# Reshaping a minibinder for a bacterial glyoxalase-family protein

Our target is a bacterial glyoxalase/bleomycin resistance protein/dioxygenase: MSTFFINHVAISVQDVAVSIAFYQKVFGLTEIENTASVSPTRWLALGDSKQLHLIPRPGETVITNKAVHLALATADLASFISHLKNLDIDYADWRGTPTKDYVRNDGIQQVYFQDPDGYWIEINDDA

Our starting minibinder has 65 residues: MTPAELRDEMAEVIRRRAEENPSYSKPQVGFLVIYAEKRLGRPLTPDERAAVREAVRRERARLAQ

The predicted pose of the binder on its target:
Amino acid sequence: MSTFFINHVAISVQDVAVSIAFYQKVFGLTEIENTASVSPTRWLALGDSKQLHLIPRPGETVITNKAVHLALATADLASFISHLKNLDIDYADWRGTPTKDYVRNDGIQQVYFQDPDGYWIEINDDA
Amino acid sequence: MTPAELRDEMAEVIRRRAEENPSYSKPQVGFLVIYAEKRLGRPLTPDERAAVREAVRRERARLAQ
């Protein structure tokens, strides 16, 4: 029996060079070769062979919803929160309370912030 | 480019992005610093970072009205 795994996430972005710089500066992601086509889509490694695909769509309106978000896990959430503060990037809990993390009933901590195009990102300590 | 010119350019970037993206409701200093460093091809000086913060502060105040 085969099983299914997340392979990649793709998002449309206004300025792919800015998005690359954002994800590299915030998460330290490595750019990898786009092996799928000759398109201008650029790829970042997310770890564990997963990928983030950044599709340049300048001038395209993007509508985002916090309930649709990419969630990444880290073993050291406190250090990541300090990193966001050093970068002057606002973060909040699920309800939108500024500079607060959220502790789930199972003890997992999480914070939310947005990328330059308004896509929602959750970072948690379920690593 | 002077810090004042950078401030004005970043304020314009914020306005354009807010018009193009309804979900772009709160400009972030960190985003504009990343944008400006990419635009200039180098890290910002302290005066340039202050100019970016000022642009964000002004545009946040305008958008809140």

The binder's second helix lies against a largely hydrophobic target patch formed by Val18, Ala21, Phe22, Ile89 and Pro116. Beside it, target Asp88 and Asp90 pair with basic binder side chains, while the loop leading into that helix reaches target Thr61 and Thr64.

Every structure and binding outcome here is a prediction, with no affinity measurement behind it. We compare each variant with the reference, the best design up to that point.

## p.Tyr35Phe

We begin in the second helix with p.Tyr35Phe, and predicted binding is essentially unchanged. Either ring rests against target Val18, which suggests that the tyrosine hydroxyl contributes little. The starting design remains our reference.

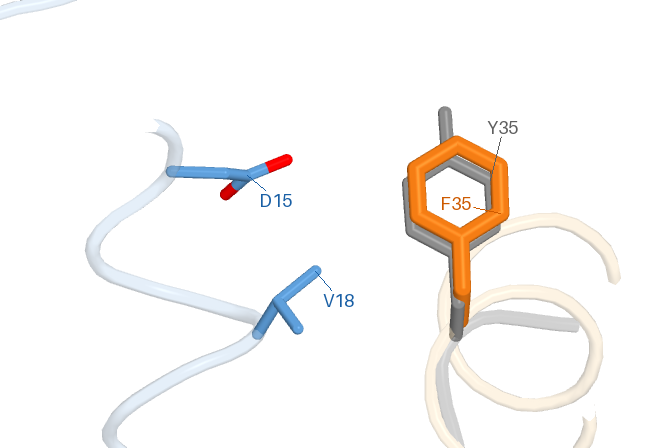
Here p.Tyr35Phe appears with the old side chain gray, the new one orange, and target Asp15 and Val18 blue. In every panel, a dashed line is a polar contact in that particular model; the text counts only contacts that most of the models share.

## p.Arg17Glu

Reversing a charge in the first helix with p.Arg17Glu leaves modelled binding about level. Arginine only grazes target Asp15 and Pro116, and glutamate only grazes target Gln14. Elsewhere, binder Lys38 gains a salt bridge to target Asp15, while binder Glu20 loses its backbone hydrogen bond to target Thr61. Such shifts may cancel out. We keep arginine.

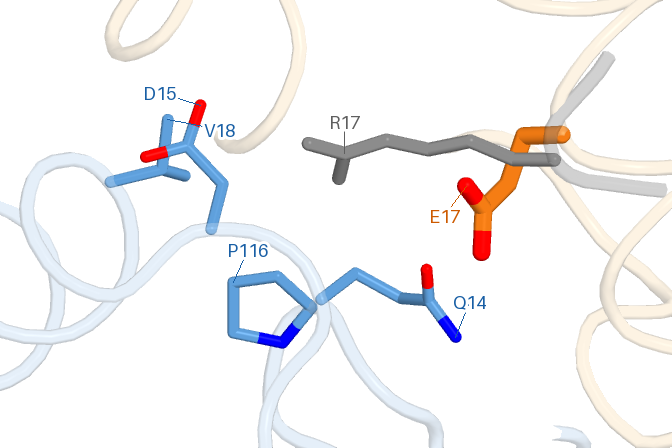
The replacement p.Arg17Glu is shown with target Gln14, Asp15, Val18 and Pro116.

## p.Gly30Asn, p.Glu37Phe and p.Lys38Phe

This variant combines p.Gly30Asn, p.Glu37Phe and p.Lys38Phe in the second helix and is predicted to bind far worse. In the reference, binder Gly30 shares a backbone hydrogen bond with target Asp88, binder Glu37 pairs with target Lys25, and binder Lys38 touches target Ala17. The variant cannot be placed reliably, so crowding and lost charge pairing are only possibilities. We keep none of these replacements.

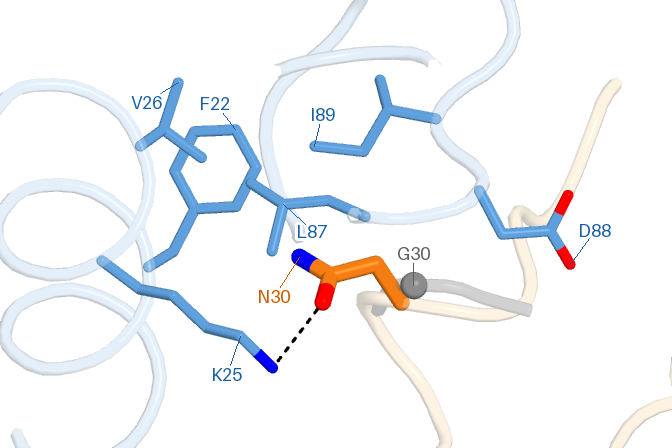
We see p.Gly30Asn among target Phe22, Lys25, Val26, Leu87, Asp88 and Ile89.

## p.Ile34Ala

With p.Ile34Ala, the modelled interface deteriorates sharply. Binder Ile34 extends from the second helix onto target Ala21, Phe22 and Lys25. No dependable binding arrangement emerges for alanine, but a lone methyl group is probably too small to cover this surface.

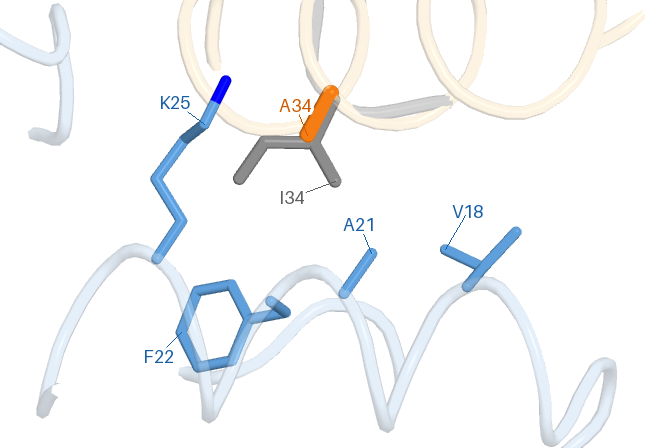
The p.Ile34Ala variant is overlaid on the reference pose, beside target Val18, Ala21, Phe22 and Lys25.

## p.Phe31Trp

One helical turn earlier, p.Phe31Trp is predicted to boost binding. Phenylalanine contacts target Phe22, Ile89, Asp115 and Pro116. Tryptophan gives up Ile89, retains the others, and reaches target Gln114, hydrogen bonding to its backbone. The indole NH is a donor that phenylalanine lacks, which plausibly explains the gain. This variant becomes the reference.

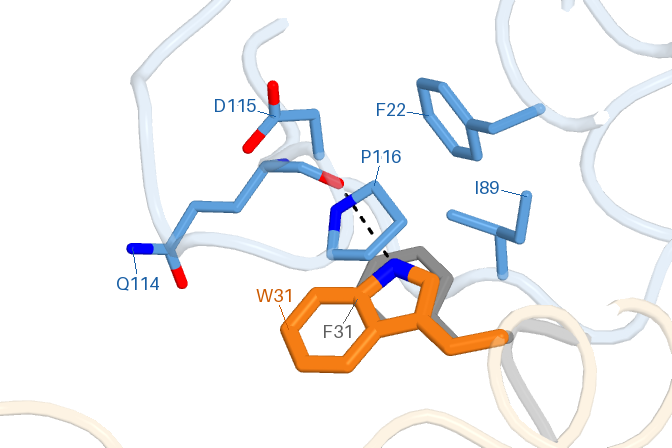
Target Phe22, Ile89, Gln114, Asp115 and Pro116 surround p.Phe31Trp.

## p.Ser23Asn, p.Gln28Ser and p.Trp31Ala

Next, the loop replacements p.Ser23Asn and p.Gln28Ser join p.Trp31Ala, and the variant is predicted to bind worse. Binder Ala31 loses the bond to target Gln114 and merely brushes target Phe22 and Ile89. Binder Ser28 touches target Ile89 and Asp90 without glutamine's hydrogen bond. Binder Asn23 and Asn21 gain bonds to target Thr64, apparently too little compensation. We cannot divide the blame from this variant alone, and the reference stands.

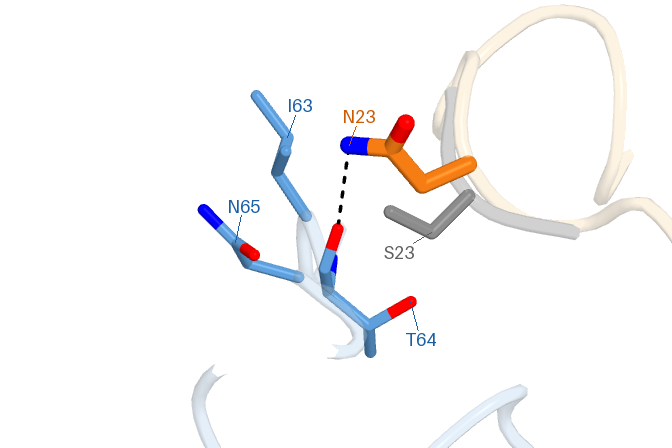
The reference binder is overlaid on the new pose to show p.Ser23Asn near target Ile63, Thr64 and Asn65.

## p.Val29Lys

At the start of the second helix, p.Val29Lys is predicted to diminish binding greatly. Valine sits against target Asp88, so you might expect lysine to form a salt bridge. Yet the variant has no trustworthy placement, leaving the cause unresolved. A nearby opposite charge does not guarantee a useful pairing.

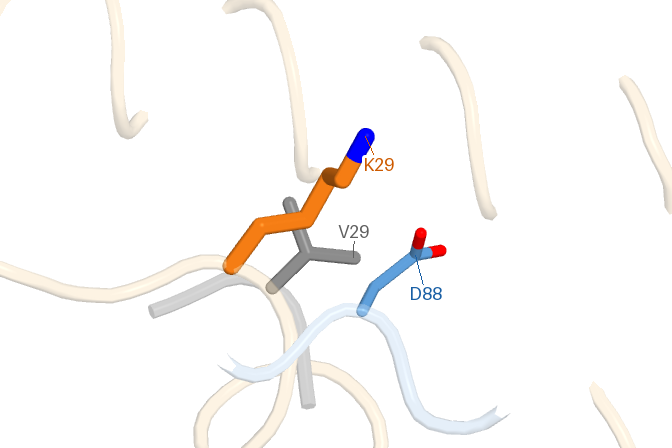
This view shows p.Val29Lys with target Asp88.

## p.Gln28Ser

When p.Gln28Ser comes alone, the modelled interface deteriorates. Serine preserves the hydrogen bond to the backbone of target Asp90 but loses glutamine's packing against that residue. Binder Trp31 also lets go of target Gln114 and Asp115. The longer glutamine may therefore help seat the neighboring helix, and we retain it.

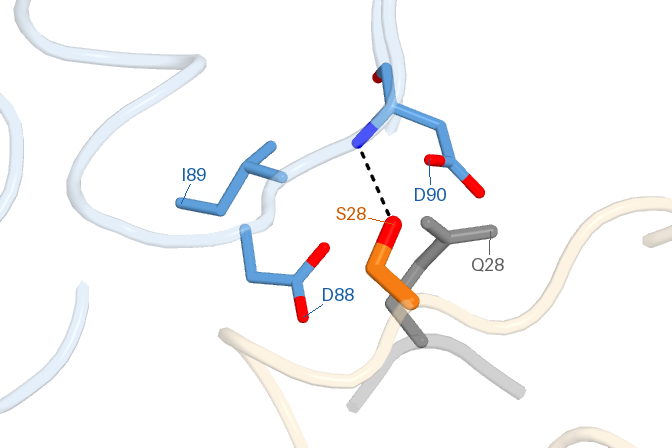
The replacement p.Gln28Ser appears beside target Asp88, Ile89 and Asp90.

## p.Asn21Val, p.Pro22Val and p.Trp31Arg

Together, p.Asn21Val, p.Pro22Val and p.Trp31Arg give a variant predicted to bind much worse. In the reference loop, binder Asn21 hydrogen bonds to the backbone of target Val62, and binder Pro22 hardly meets the target. Valine has no amide to offer, and arginine brings a charge where tryptophan meets target Phe22. Either could hurt, but without a credible model of the complex we cannot tell.

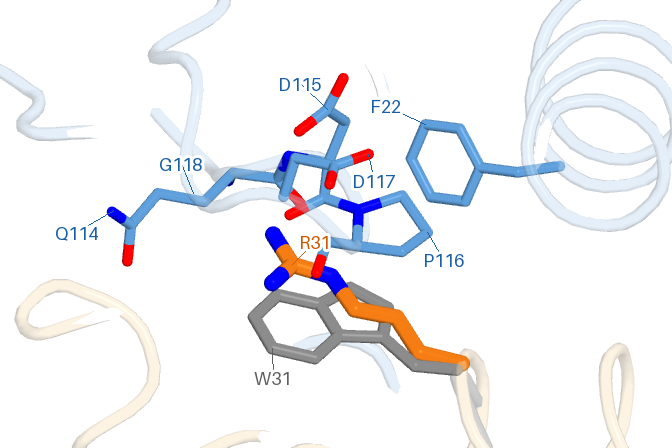
With the variant overlaid on the reference pose, p.Trp31Arg appears beside target Phe22 and Gln114 through Gly118.

## p.Ile34Phe

Now p.Ile34Phe enlarges a side chain of the second helix, and the modelled interface deteriorates markedly. The ring retains target Phe22 and Lys25, leaves target Ala21, and reaches target Val26, Leu87 and Ile89. Its wider reach may reflect a poorer fit in this particular binder, although the contacts alone do not establish that. Isoleucine stays in the reference.

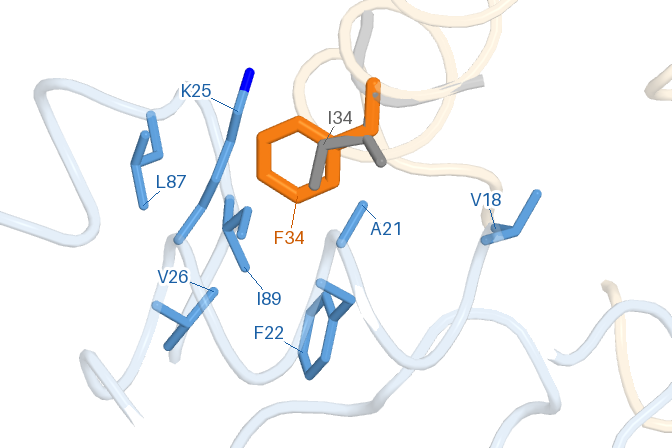
We see p.Ile34Phe with target Val18, Ala21, Phe22, Lys25, Val26, Leu87 and Ile89.

## p.Tyr35Ile

The variant carrying p.Tyr35Ile is predicted to bind better. Both side chains lean on target Val18, so no new partner explains the difference. Perhaps a compact, branched hydrocarbon fits against that valine more snugly than either aromatic ring. We carry binder Ile35 forward alongside Trp31.

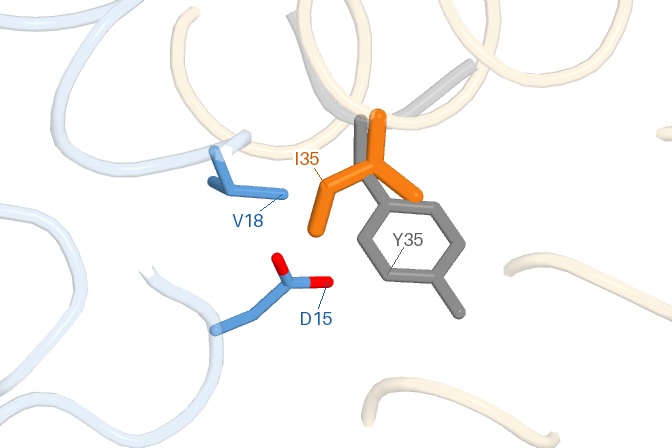
Target Asp15 and Val18 are drawn beside p.Tyr35Ile.

## p.Val13Ile, p.Trp31Asn and p.Ile34Phe

Combine p.Val13Ile, p.Trp31Asn and p.Ile34Phe, and the modelled interface improves. Binder position 13, in the first helix, has no persistent target contact before or after. Binder Asn31 gives up target Phe22 but hydrogen bonds to the backbones of target Gln114 and Asp115 while still touching Pro116. Binder Phe34 covers target Ala21, Phe22 and Lys25, dropping isoleucine's contact with Val18.

Elsewhere, binder Arg17 bonds to the backbone of target Pro116, while binder Lys26 and Glu37 lose their salt bridges. Recall that Phe34 alone fares badly beside binder Trp31 and Tyr35. Smaller neighbors may now give its ring room, though no single replacement can take the credit. All three enter the reference.

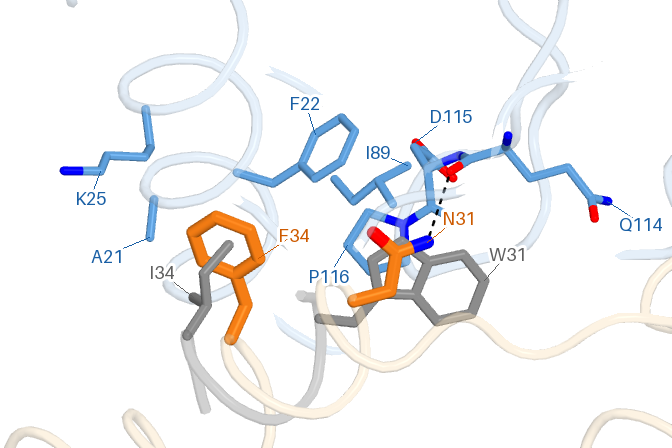
Both p.Trp31Asn and p.Ile34Phe are shown with target Ala21, Phe22, Lys25, Ile89 and Gln114 through Pro116.

## p.Lys26Glu

Back in the loop, p.Lys26Glu is predicted to diminish binding. Lysine now only skims target Gly96 and Pro98, and glutamate finds no lasting partner. These faint contacts explain little, although a negative charge may be unwelcome near the target's aspartates. We keep lysine.

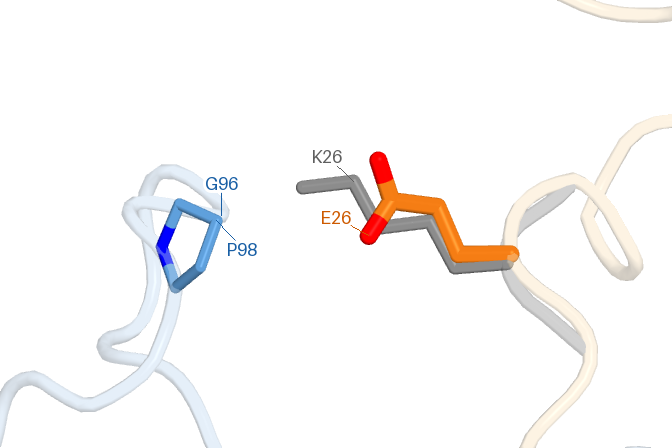
Here p.Lys26Glu appears with target Gly96 and Pro98.

## p.Arg17Tyr, p.Asn31Ile and p.Phe34Val

With p.Arg17Tyr, p.Asn31Ile and p.Phe34Val, the variant is predicted to bind far worse. Binder Tyr17 touches target Gln14, Pro116 and Asp117, and binder Ile31 touches target Phe22, Asp115 and Pro116, but both positions lose their hydrogen bonds to the target backbone. Binder Val34 reaches only target Ala21. Lost polar anchoring and thinner hydrophobic coverage may both contribute, and the reference is unchanged.

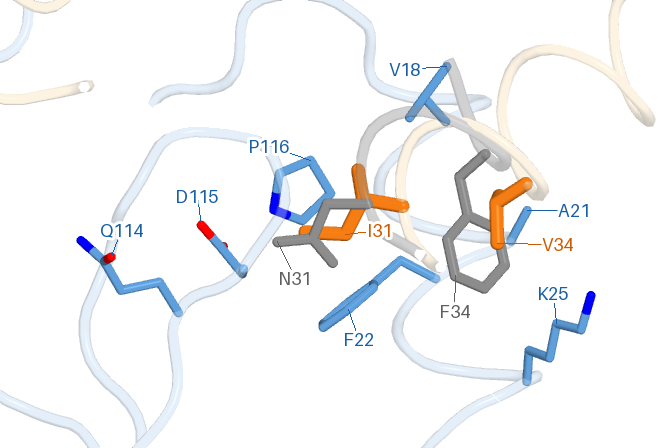
This view shows p.Asn31Ile and p.Phe34Val with target Val18, Ala21, Phe22, Lys25 and Gln114 through Pro116.

## p.Gln28Phe

The modelled interface deteriorates severely with p.Gln28Phe. The ring lies against target Asp90 and Gln114, but glutamine's hydrogen bond to the Asp90 backbone disappears. Serine alone keeps the bond without the packing, and phenylalanine does the reverse. We can infer that this loop position benefits from having both.

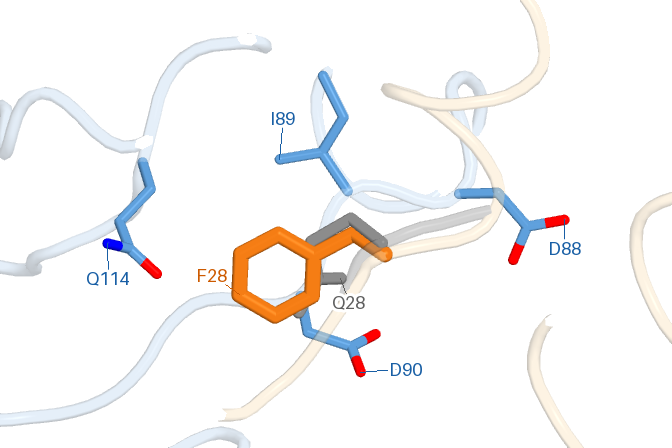
Target Asp88, Ile89, Asp90 and Gln114 frame p.Gln28Phe.

## p.Lys26Ile

A hydrophobic loop replacement, p.Lys26Ile, is predicted to diminish binding. It trades glancing contacts with target Gly96 and Pro98 for an equally faint one with target Gln114. Binder Gln28 and Asn31 even gain some packing, so the contacts offer no clear cause. Since glutamate also falls short, lysine's positive charge or flexibility may matter.

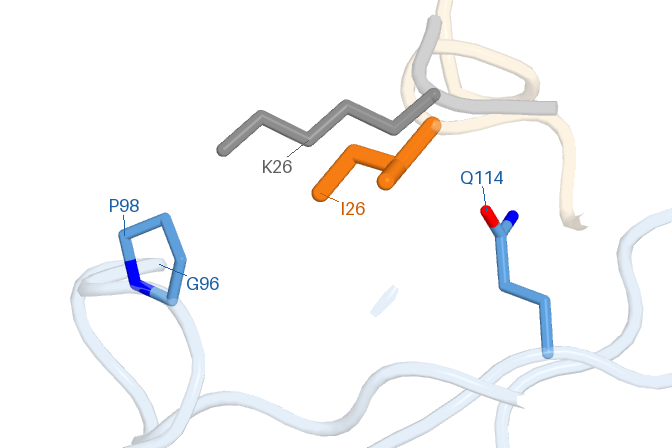
We see p.Lys26Ile near target Gly96, Pro98 and Gln114.

## p.Val29Tyr, p.Gly30Val and p.Asn31Ser

Consecutive replacements p.Val29Tyr, p.Gly30Val and p.Asn31Ser are predicted to diminish binding drastically. Binder Tyr29 still meets target Asp88. Binder Val30 touches target Phe22 and Ile89 but loses the backbone bond to Asp88, perhaps because a side chain prevents glycine's close approach. Binder Ser31 retains target Pro116 without asparagine's hydrogen bonds. We cannot separate these effects, and none of the replacements is kept.

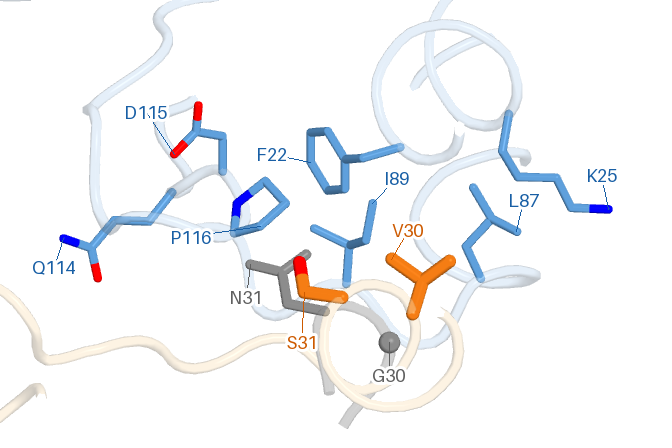
The replacements p.Asn31Ser and p.Gly30Val appear with target Phe22, Lys25, Leu87, Ile89 and Gln114 through Pro116.

## p.Ser23Asn

On its own, p.Ser23Asn yields a variant predicted to bind much worse. In this reference, binder Ser23 hydrogen bonds to target Thr64 and Trp120, while its backbone bonds to target Gln114. Asparagine stays against Thr64 and bonds to its backbone, but loses the other partners. The small hydroxyl seems to fit a polar niche that the longer amide cannot.

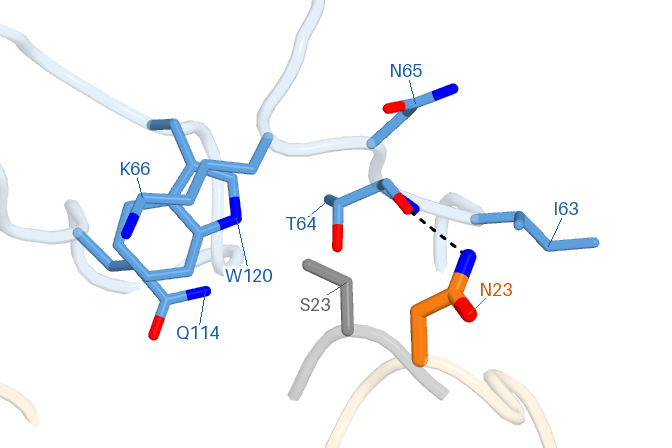
Here p.Ser23Asn is drawn with target Ile63 through Lys66, Gln114 and Trp120.

## The resulting design

Our best design carries p.Val13Ile, p.Phe31Asn, p.Ile34Phe and p.Tyr35Ile relative to the start, and it is predicted to bind far better than that starting binder.

Its sequence is: MTPAELRDEMAEIIRRRAEENPSYSKPQVGNLVFIAEKRLGRPLTPDERAAVREAVRRERARLAQ

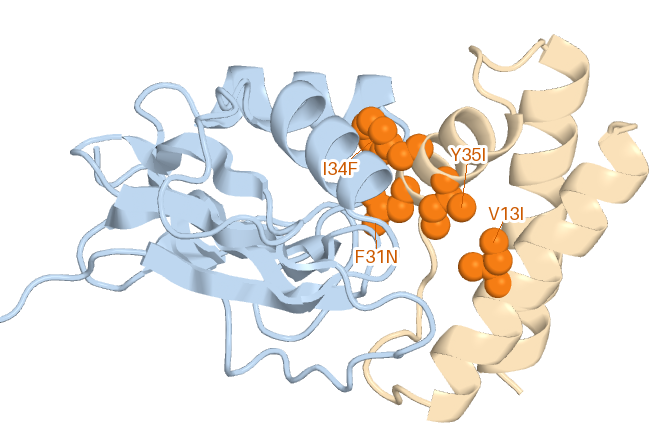
The whole complex shows the target in pale blue, the binder in pale orange, and side chains that differ from the start as orange spheres.

## What this target wants from a binder

The predictions favor a hydrophobic helix face bordered by well-placed hydrogen bonds. On that face, binder Ile35 meets target Val18, and binder Phe34 covers target Ala21, Phe22 and Lys25. Position 34 appears to need bulk matched to its neighbors, since phenylalanine is favored only in combination. At binder position 31, the favored residues, tryptophan and asparagine, differ greatly in size, but both hydrogen bond to the backbone of target Gln114.

Around this patch, the models favor a small hydroxyl at binder position 23, a long amide at 28, valine at 29 and glycine at 30. Binder Arg17, Glu20 and Asn21 add hydrogen bonds to target loops. Basic residues complement the acidic rim: binder Lys38 pairs with target Asp15, binder Arg49 and Arg53 with target Asp88, and binder Arg60 with target Asp90.

In the binder, the predictions argue against shrinking position 34 to alanine, putting lysine at 29, or exchanging Lys26 for glutamate or isoleucine. They also discourage giving up the hydrogen bonds of Ser23 or Gln28 for a larger side chain.